This target is a C-type lectin domain-containing protein from Polyneoptera, a group of insects. The site poses a mixed chemical problem. Exposed aromatic and aliphatic side chains call for greasy partners, but arginines, acidic residues, a histidine and open loop backbone lie among them, and these need polar or charged partners. The starting binder met this surface with two lysine-rich helices, most of its contacts coming from the second. Every structure and every outcome below was computed by a structure prediction model, and none has been confirmed by experiment.

Target sequence: MIASITAPPRRAGLGYLLFPGVGYYKLHAEAKKWDDARRACTEEGSHLAIVNSEEESKALQKLLESESKTSFALIGFHDLFTEGSFVTIFGQPLKESGFYRWSSAKEPNNLGQEPGEDCGSIHKNGGLNDFNCNAPLPFICELPQ

Starting binder: MIKQIKWIIKKFKQLIIAYKEFKKYKKLIKKLGLKSKKAKKTYKKLYNRFKGAKFRFKVAIFELLLVIKFKDLYNWKNKNRQ

Predicted starting complex, target first:
Amino acid sequence: MIASITAPPRRAGLGYLLFPGVGYYKLHAEAKKWDDARRACTEEGSHLAIVNSEEESKALQKLLESESKTSFALIGFHDLFTEGSFVTIFGQPLKESGFYRWSSAKEPNNLGQEPGEDCGSIHKNGGLNDFNCNAPLPFICELPQ
Amino acid sequence: MIKQIKWIIKKFKQLIIAYKEFKKYKKLIKKLGLKSKKAKKTYKKLYNRFKGAKFRFKVAIFELLLVIKFKDLYNWKNKNRQ
Repeated sequence: MIASITAPPRRAGLGYLLFPGVGYYKLHAEAKKWDDARRACTEEGSHLAIVNSEEESKALQKLLESESKTSFALIGFHDLFTEGSFVTIFGQPLKESGFYRWSSAKEPNNLGQEPGEDCGSIHKNGGLNDFNCNAPLPFICELPQ
Repeated sequence: MIKQIKWIIKKFKQLIIAYKEFKKYKKLIKKLGLKSKKAKKTYKKLYNRFKGAKFRFKVAIFELLLVIKFKDLYNWKNKNRQ
């Protein structure tokens, strides 16, 4: 159960940074598989970040730059339901989310070993990347607005 | 929400198929004492398909719960305009 908006300590305190006009985000440097990262965000009353704009990408990029060892962080998109068709964790097609720039010309790099097992991340250059969902990575949680 | 429910139903059906296929093969290789490299490779392939189907079904469930949890607090359309 998510805490109500009137319970601000979770939003204000425990490592969530405000990017004005964009949102509240927390980088978890401890690596987790995508589903475990998703659970960790939910347990904090948040969700894996969803990048909806270039401004949001820049905010997450700055967040990643604050941690020198981190080049990628898991975020809330995947192609688990239909191979090659990425959706956000809220079911929106990724191409319709407001931000669709991949970290390199080779991305998406066409799957992990099993069909529909690619989970989303953001690269420190601000672009999207995909990984096998079982690859542990740092992850970014976003508080609901 | 209707989309999430459709995904759940689809992934559940796929999970049942993968489970039955894996269990049938597991029984067969045990009954016949098959230990060949080909039999082990097929076992691993079917097991991985079952585990992947289970994972995808689990995620479909969690995404429905996520949509319900944040329905009143999350303005998805306003975020898409930024």

In the starting model, the binder's Trp7, Lys11, Val59, Ala60 and Glu63 gathered around the target's Phe81. Phe55 reached the target's Asp35, Leu80 and Cys133, and Phe70 covered its Ser46, His47, Phe90 and Pro144.

### Design 1: K3Q

The binder with K3Q was a predicted stronger hit than the baseline, and it became the new baseline. Position 3 lies near the start of helix 1, where Lys3 had hydrogen-bonded to the backbone of the target's Gly91. Gln3 made no steady contact. The pose shifted, and the binder's Lys10 gained a hydrogen bond to the backbone of the target's Phe81. That new bond may have repaid the lost one.

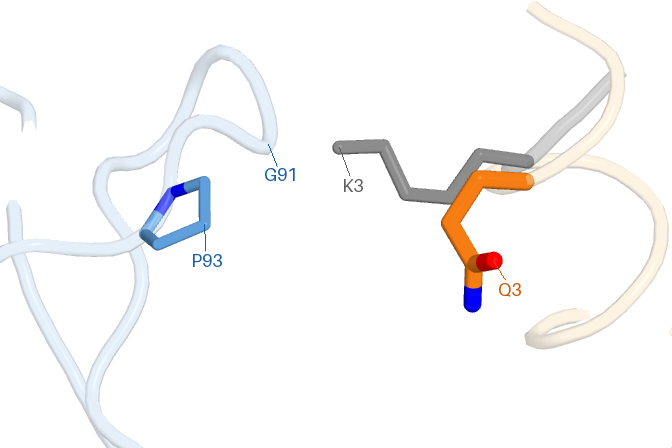
K3Q beside the target's Gly91 and Pro93, with the old side chain in gray, the new one in orange and the target in blue. Only one of the repeated predictions is pictured each time, with dashes for its possible hydrogen bonds; some don't hold up in repeat predictions, and the text doesn't count them.

### Design 2: Q3I/K11M/F62G

The predicted effect of Q3I/K11M/F62G on binding was an improvement, and all three replacements were carried forward. Lys11, on helix 1, had packed on the target's Phe81 and hydrogen-bonded to its backbone; Met11 kept only the packing. On helix 2, Phe62 had packed on the target's Arg38, which Gly62 scarcely reached. Ile3 found no steady contact. Lys10 added a hydrogen bond to the target's Thr82, while Lys58 lost its salt bridge with the target's Asp35. An uncharged Met probably suited aromatic Phe81, but the three effects were not separated.

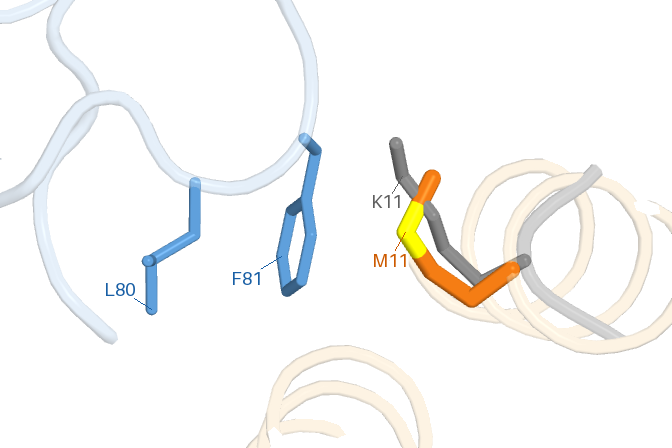
K11M beside the target's Leu80 and Phe81.

### Design 3: L73A

With L73A, the complex was predicted to form as readily as the baseline, which stayed in place. Leu73, late in helix 2, had packed on the target's Pro144. Ala73 touched both Pro144 and Phe90 of the target. Nearby, the binder's Lys77 gained packing on Phe90 as Phe70 lost it, so the exchange plausibly balanced out.

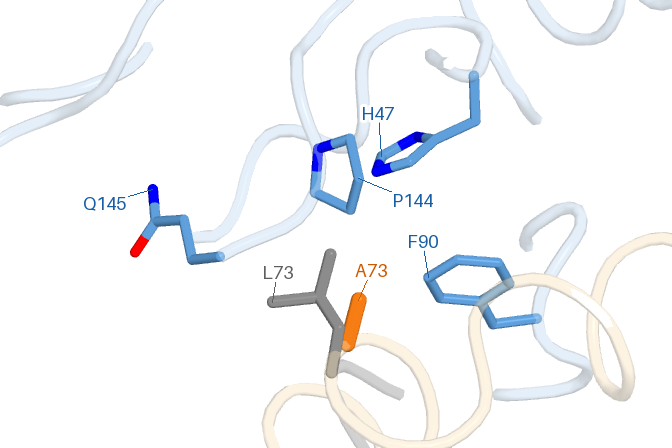
L73A beside the target's His47, Phe90, Pro144 and Gln145.

### Design 4: K10R/A60R/R81M

Predicted binding by the K10R/A60R/R81M variant trailed far behind that of the baseline, which was kept. Arg10 lost both of Lys10's hydrogen bonds, to the target's Thr82 and to the backbone of its Phe81. Arg60 still packed on Phe81, as Ala60 had. Met81, in the tail, picked up the target's Gln92, Glu96 and Ser97. Elsewhere, the binder's Gln4 lost its hydrogen bond to the backbone of the target's Phe90, and Trp7 lost Phe81. A large, charged Arg60 may have crowded this greasy spot, though no single replacement can be blamed.

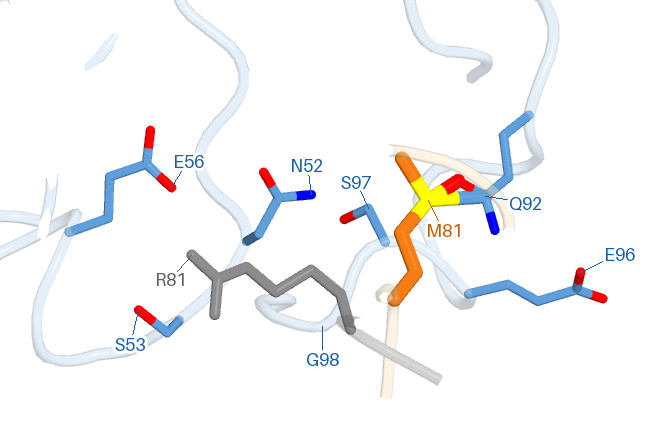
R81M beside the target's Asn52, Glu56, Gln92, Glu96 and Ser97.

### Design 5: K58R/Y74F

K58R/Y74F was flagged as a possible no-op for affinity, by prediction, and the baseline stood. Arg58, on helix 2, formed a salt bridge with the target's Asp35 but, like Lys58, sat close to the like-charged Arg39. Phe74 lost the packing that Tyr74 had made on the target's Phe90. The gain and the loss may have offset each other.

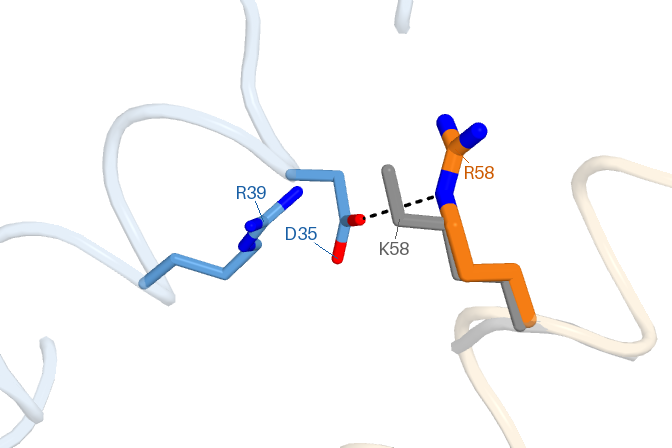
K58R beside the target's Asp35 and Arg39.

### Design 6: Y74R/Q82W

The binder with Y74R/Q82W was a predicted comparable hit to the baseline, which did not change. Arg74 gave up Tyr74's packing on the target's Phe90. At the chain's end, neither Gln82 nor Trp82 made steady contact. The Phe90 contact seemed to count for little in this pose.

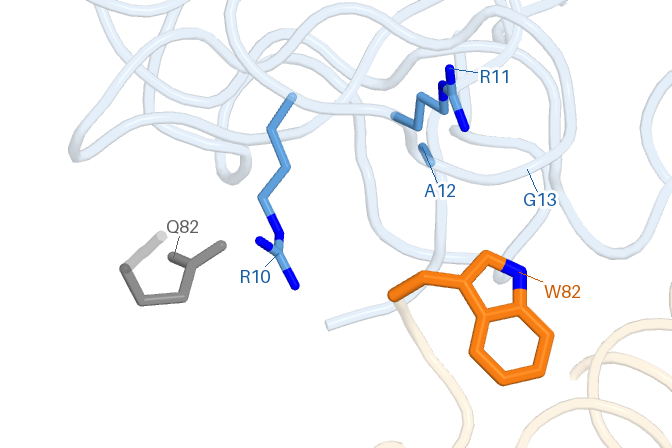
Q82W near the target's Arg10, Arg11, Ala12 and Gly13, with the old binder laid onto the new pose.

### Design 7: K77R

The predicted effect of K77R on binding was neutral, and the baseline remained. Position 77 sits in the loop after helix 2, and neither Lys77 nor Arg77 held a steady target contact. The replacement also kept the positive charge, so little change would be expected.

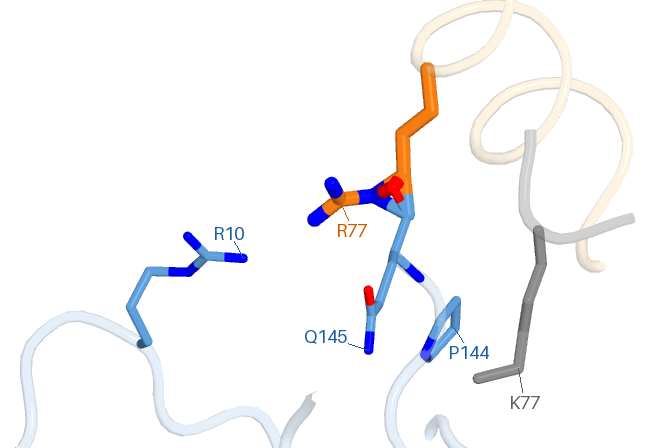
K77R near the target's Arg10, Pro144 and Gln145, with the old binder laid onto the new pose.

### Design 8: R81Q

With R81Q, the complex was predicted to form as readily as before, and the baseline was retained. Arg81, in the tail, had only grazed the target's Asn52 and Glu56; Gln81 made no steady contact. Such a marginal touch probably had little to give up.

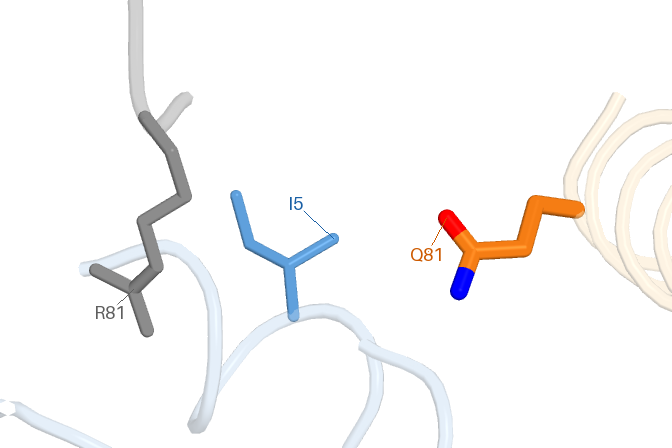
R81Q near the target's Ile5, with the old binder laid onto the new pose.

### Design 9: N78Y

Predicted binding by the N78Y variant resembled that of the baseline, which stayed. Asn78, another tail residue, had no steady target contact, and the larger, aromatic Tyr78 found none either. Position 78 apparently lay out of reach of the target.

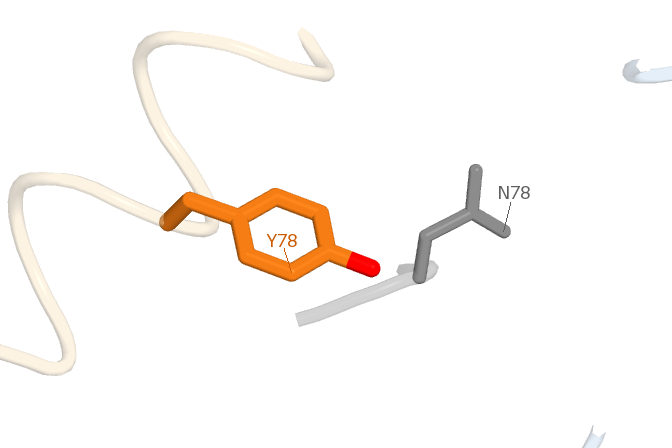
N78Y, with the old binder laid onto the new pose and no target residue close enough to be drawn.

### Design 10: V67F

V67F was flagged as a possible no-op for affinity, again by prediction, and the baseline held. Val67, on helix 2, had packed on the target's Phe90, while the bulkier Phe67 only brushed it. The binder's Arg49 gained a salt bridge with the target's Glu114, which may have compensated.

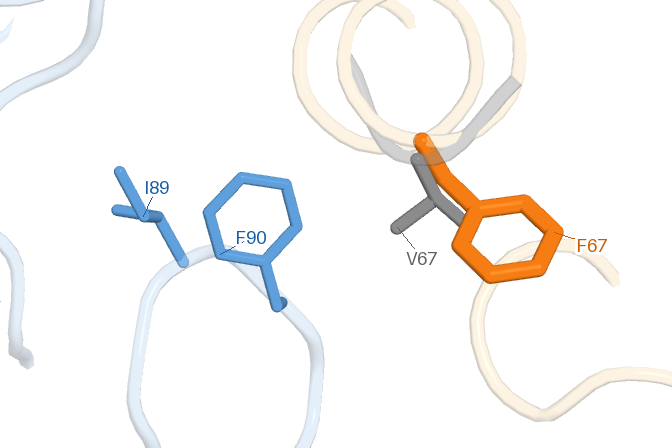
V67F beside the target's Ile89 and Phe90.

### Design 11: L66D/F70L

The binder with L66D/F70L was a predicted stronger hit than the baseline, and it took over that role. Leu66, on helix 2, had packed on the target's Ile89 and Phe90. In a shifted pose, Asp66 instead formed a salt bridge with the target's Arg38 and a hydrogen bond to its Thr42. Leu70 covered the same Ser46, His47, Phe90 and Pro144 that Phe70 had. Asp66's negative charge beside Arg38 offers a likely reason, though the pair was not tested apart.

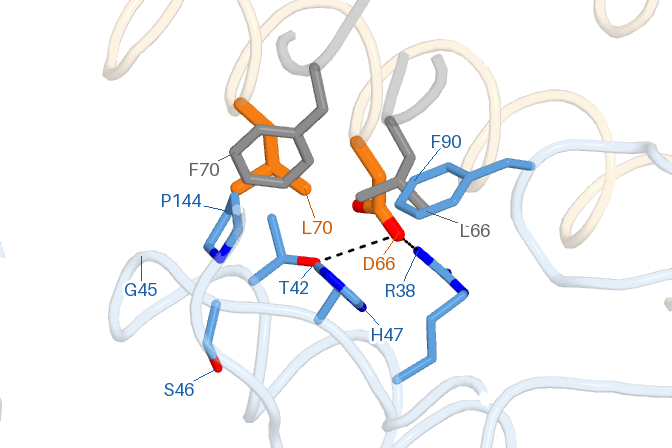
L66D and F70L beside the target's Arg38, Thr42, Ser46, His47, Phe90 and Pro144.

### Design 12: L73D/K77W

The predicted effect of L73D/K77W on binding was neutral, so the baseline was unchanged. Leu73 had only grazed the target's Gly45, and Asp73 made equally slight contact with its Pro9 and Pro144. Trp77 newly packed on the target's Phe90. The contacts do not show why this added aromatic surface brought no gain.

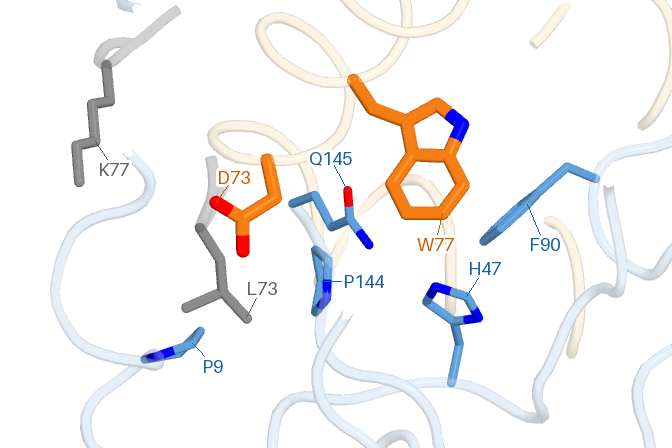
L73D and K77W near the target's Pro9, Phe90 and Pro144, with the old binder laid onto the new pose.

### Design 13: V59M/E63L/K77Y

With V59M/E63L/K77Y, the complex was predicted to form far less readily, and the baseline was kept. Met59 held all of Val59's contacts, with the target's Trp34, Asp35, Leu80 and Phe81, and added Arg38. Leu63 kept packing on the target's Phe81 and Ile89 but lost Glu63's hydrogen bond to its His78. Tyr77 packed on the target's Pro8 and Pro9, and the pose shifted. Leu63 could not replace that polar bond, a plausible cost, but the three replacements came together.

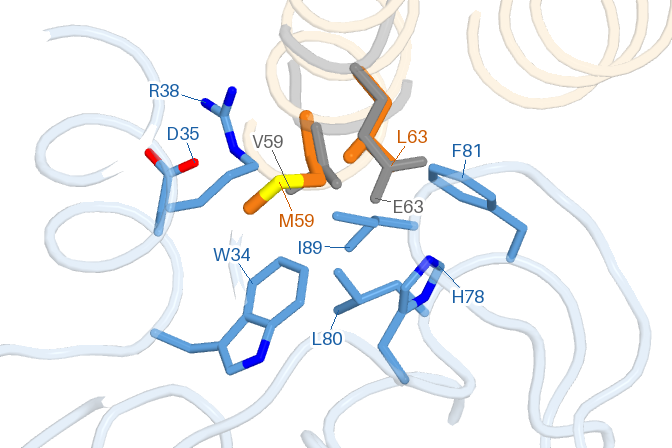
V59M and E63L beside the target's Trp34, Arg38, His78, Phe81 and Ile89.

### Design 14: G62Y/L73Y/Y74Q

Predicted binding by the G62Y/L73Y/Y74Q variant trailed that of the baseline, which stood. Gly62's backbone had hydrogen-bonded to the target's Arg38; Tyr62 packed on that arginine instead. Tyr73 gained the target's Arg11 and Pro144, whereas Gln74 gave up Tyr74's packing on Pro144. The binder's Lys69 also lost its hydrogen bond to the backbone of the target's Thr42. Fewer polar bonds may explain the drop, with no single replacement identified as the cause.

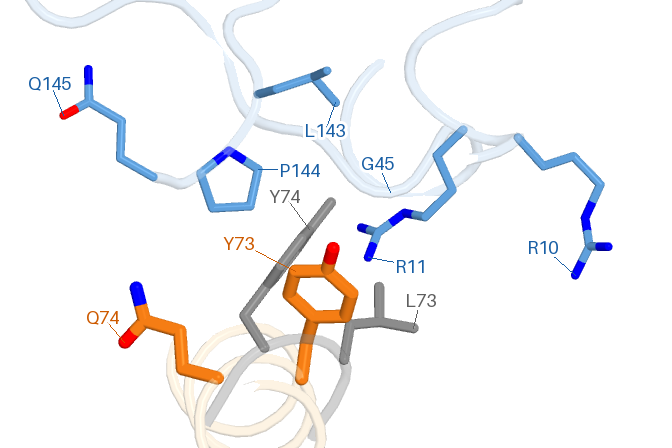
L73Y and Y74Q beside the target's Arg11, Gly45, Pro144 and Gln145.

### Design 15: W7H

W7H was flagged as a possible affinity gain, by prediction, and became the new baseline. On helix 1, both Trp7 and the smaller His7 packed on the target's Phe81. Elsewhere, the binder's Leu70 gained contact with the target's Gly45. These changes are too modest to explain the result fully.

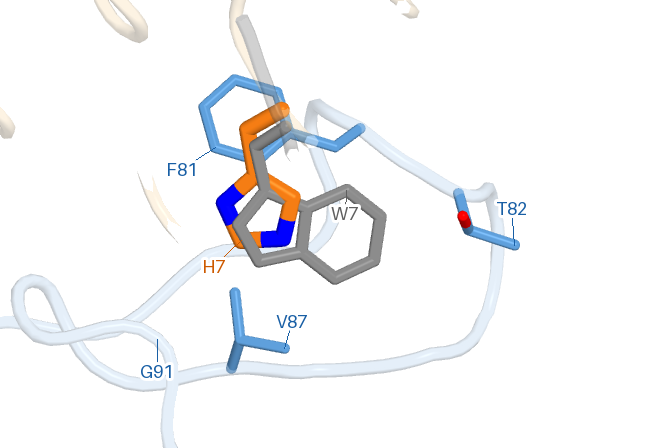
W7H beside the target's Phe81, Thr82, Val87 and Gly91.

### Design 16: F55M/L70F

The binder with F55M/L70F was a predicted weaker hit than the baseline, which was retained. Met55 kept Phe55's packing on the target's Leu80 but lost Asp35 and Cys133. Phe70 kept the target's Ser46, His47 and Pro144 but lost Gly45 and Phe90. The binder's Ile3 also came away from the target's Gly91. Lost packing is the likely reason, shared between two positions.

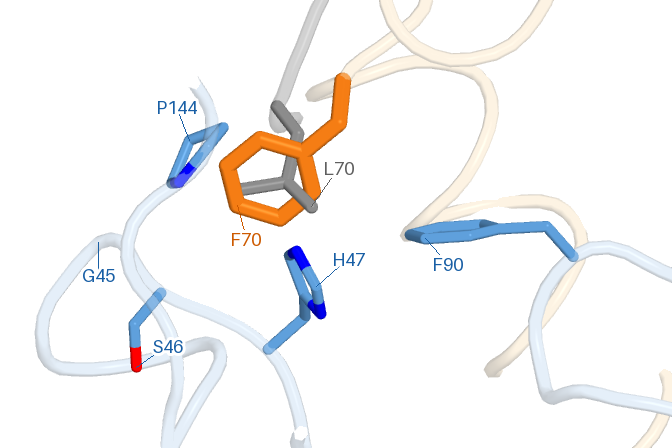
L70F beside the target's Gly45, Ser46, His47, Phe90 and Pro144.

### Design 17: E63D/Y74K/N78R

The predicted effect of E63D/Y74K/N78R on binding was a large reduction, and the baseline stayed. Asp63 kept Glu63's hydrogen bond to the target's His78 and its packing on Phe81 and Ile89, and added a salt bridge with Arg38. Lys74 lost Tyr74's packing on the target's Pro144 and hydrogen bond to the backbone of its Gly45. Arg78, like Asn78, touched nothing steadily. The pose shifted, and Ile3 lost the target's Gly91. The losses around Lys74 may have contributed, but the trio leaves the cause open.

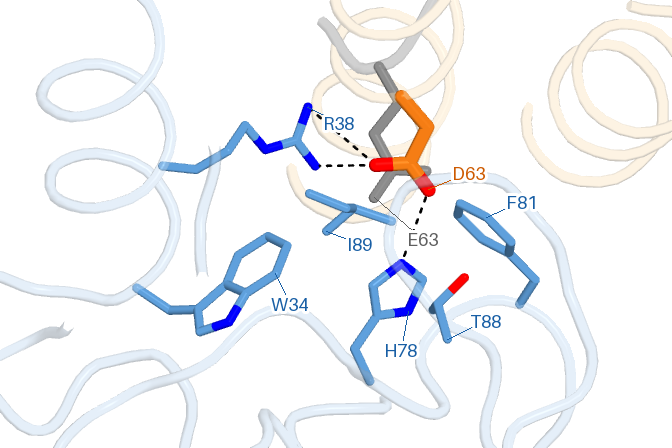
E63D beside the target's Arg38, His78, Phe81 and Ile89.

### What this target wants from a binder

The best design overall was the one completed by W7H. It combined K3I, W7H, K11M, F62G, L66D and F70L, and was predicted to bind far better than the starting design.

Final binder: MIIQIKHIIKMFKQLIIAYKEFKKYKKLIKKLGLKSKKAKKTYKKLYNRFKGAKFRFKVAIGELLDVIKLKDLYNWKNKNRQ

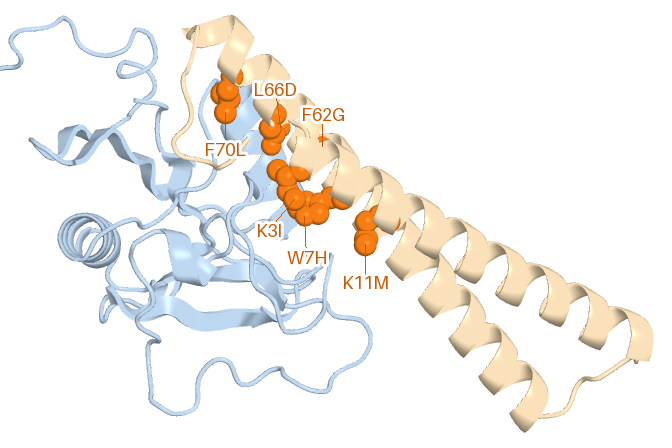
The whole final complex, with the target in pale blue, the binder in pale orange and the side chains that differ from the start as orange spheres.

The predictions favored a compact, mostly greasy cluster around the target's Phe81: Met11, Val59 and Ala60, with His7 alongside. W7H earned its gain alone; Met11 arrived in a group. Phe55 and Leu70 supplied the flanking packing, and swapping both together cost predicted affinity.

Polar side chains were favored where they had a defined partner. Lys10 served the target's Thr82 and the backbone of its Phe81, Glu63 its His78, and Asp66 its Arg38 and Thr42. Both designs that altered Glu63 fell far behind, even when Asp63 kept the histidine bond, but each carried other replacements. Gly62 let the binder's backbone reach Arg38, and the design with Tyr there did worse, again in company.

Single replacements at 67, 73, 77, 78 and 81 changed little, so these positions offer freedom but little leverage. Position 74 was tolerant in early pairs, yet Gln and Lys there appeared in later designs that lost ground, so Tyr74 is the safer choice in the final pose. The predictions advise against disturbing several core positions at once, and against counting new contacts as gains: several designs added them and still fell behind.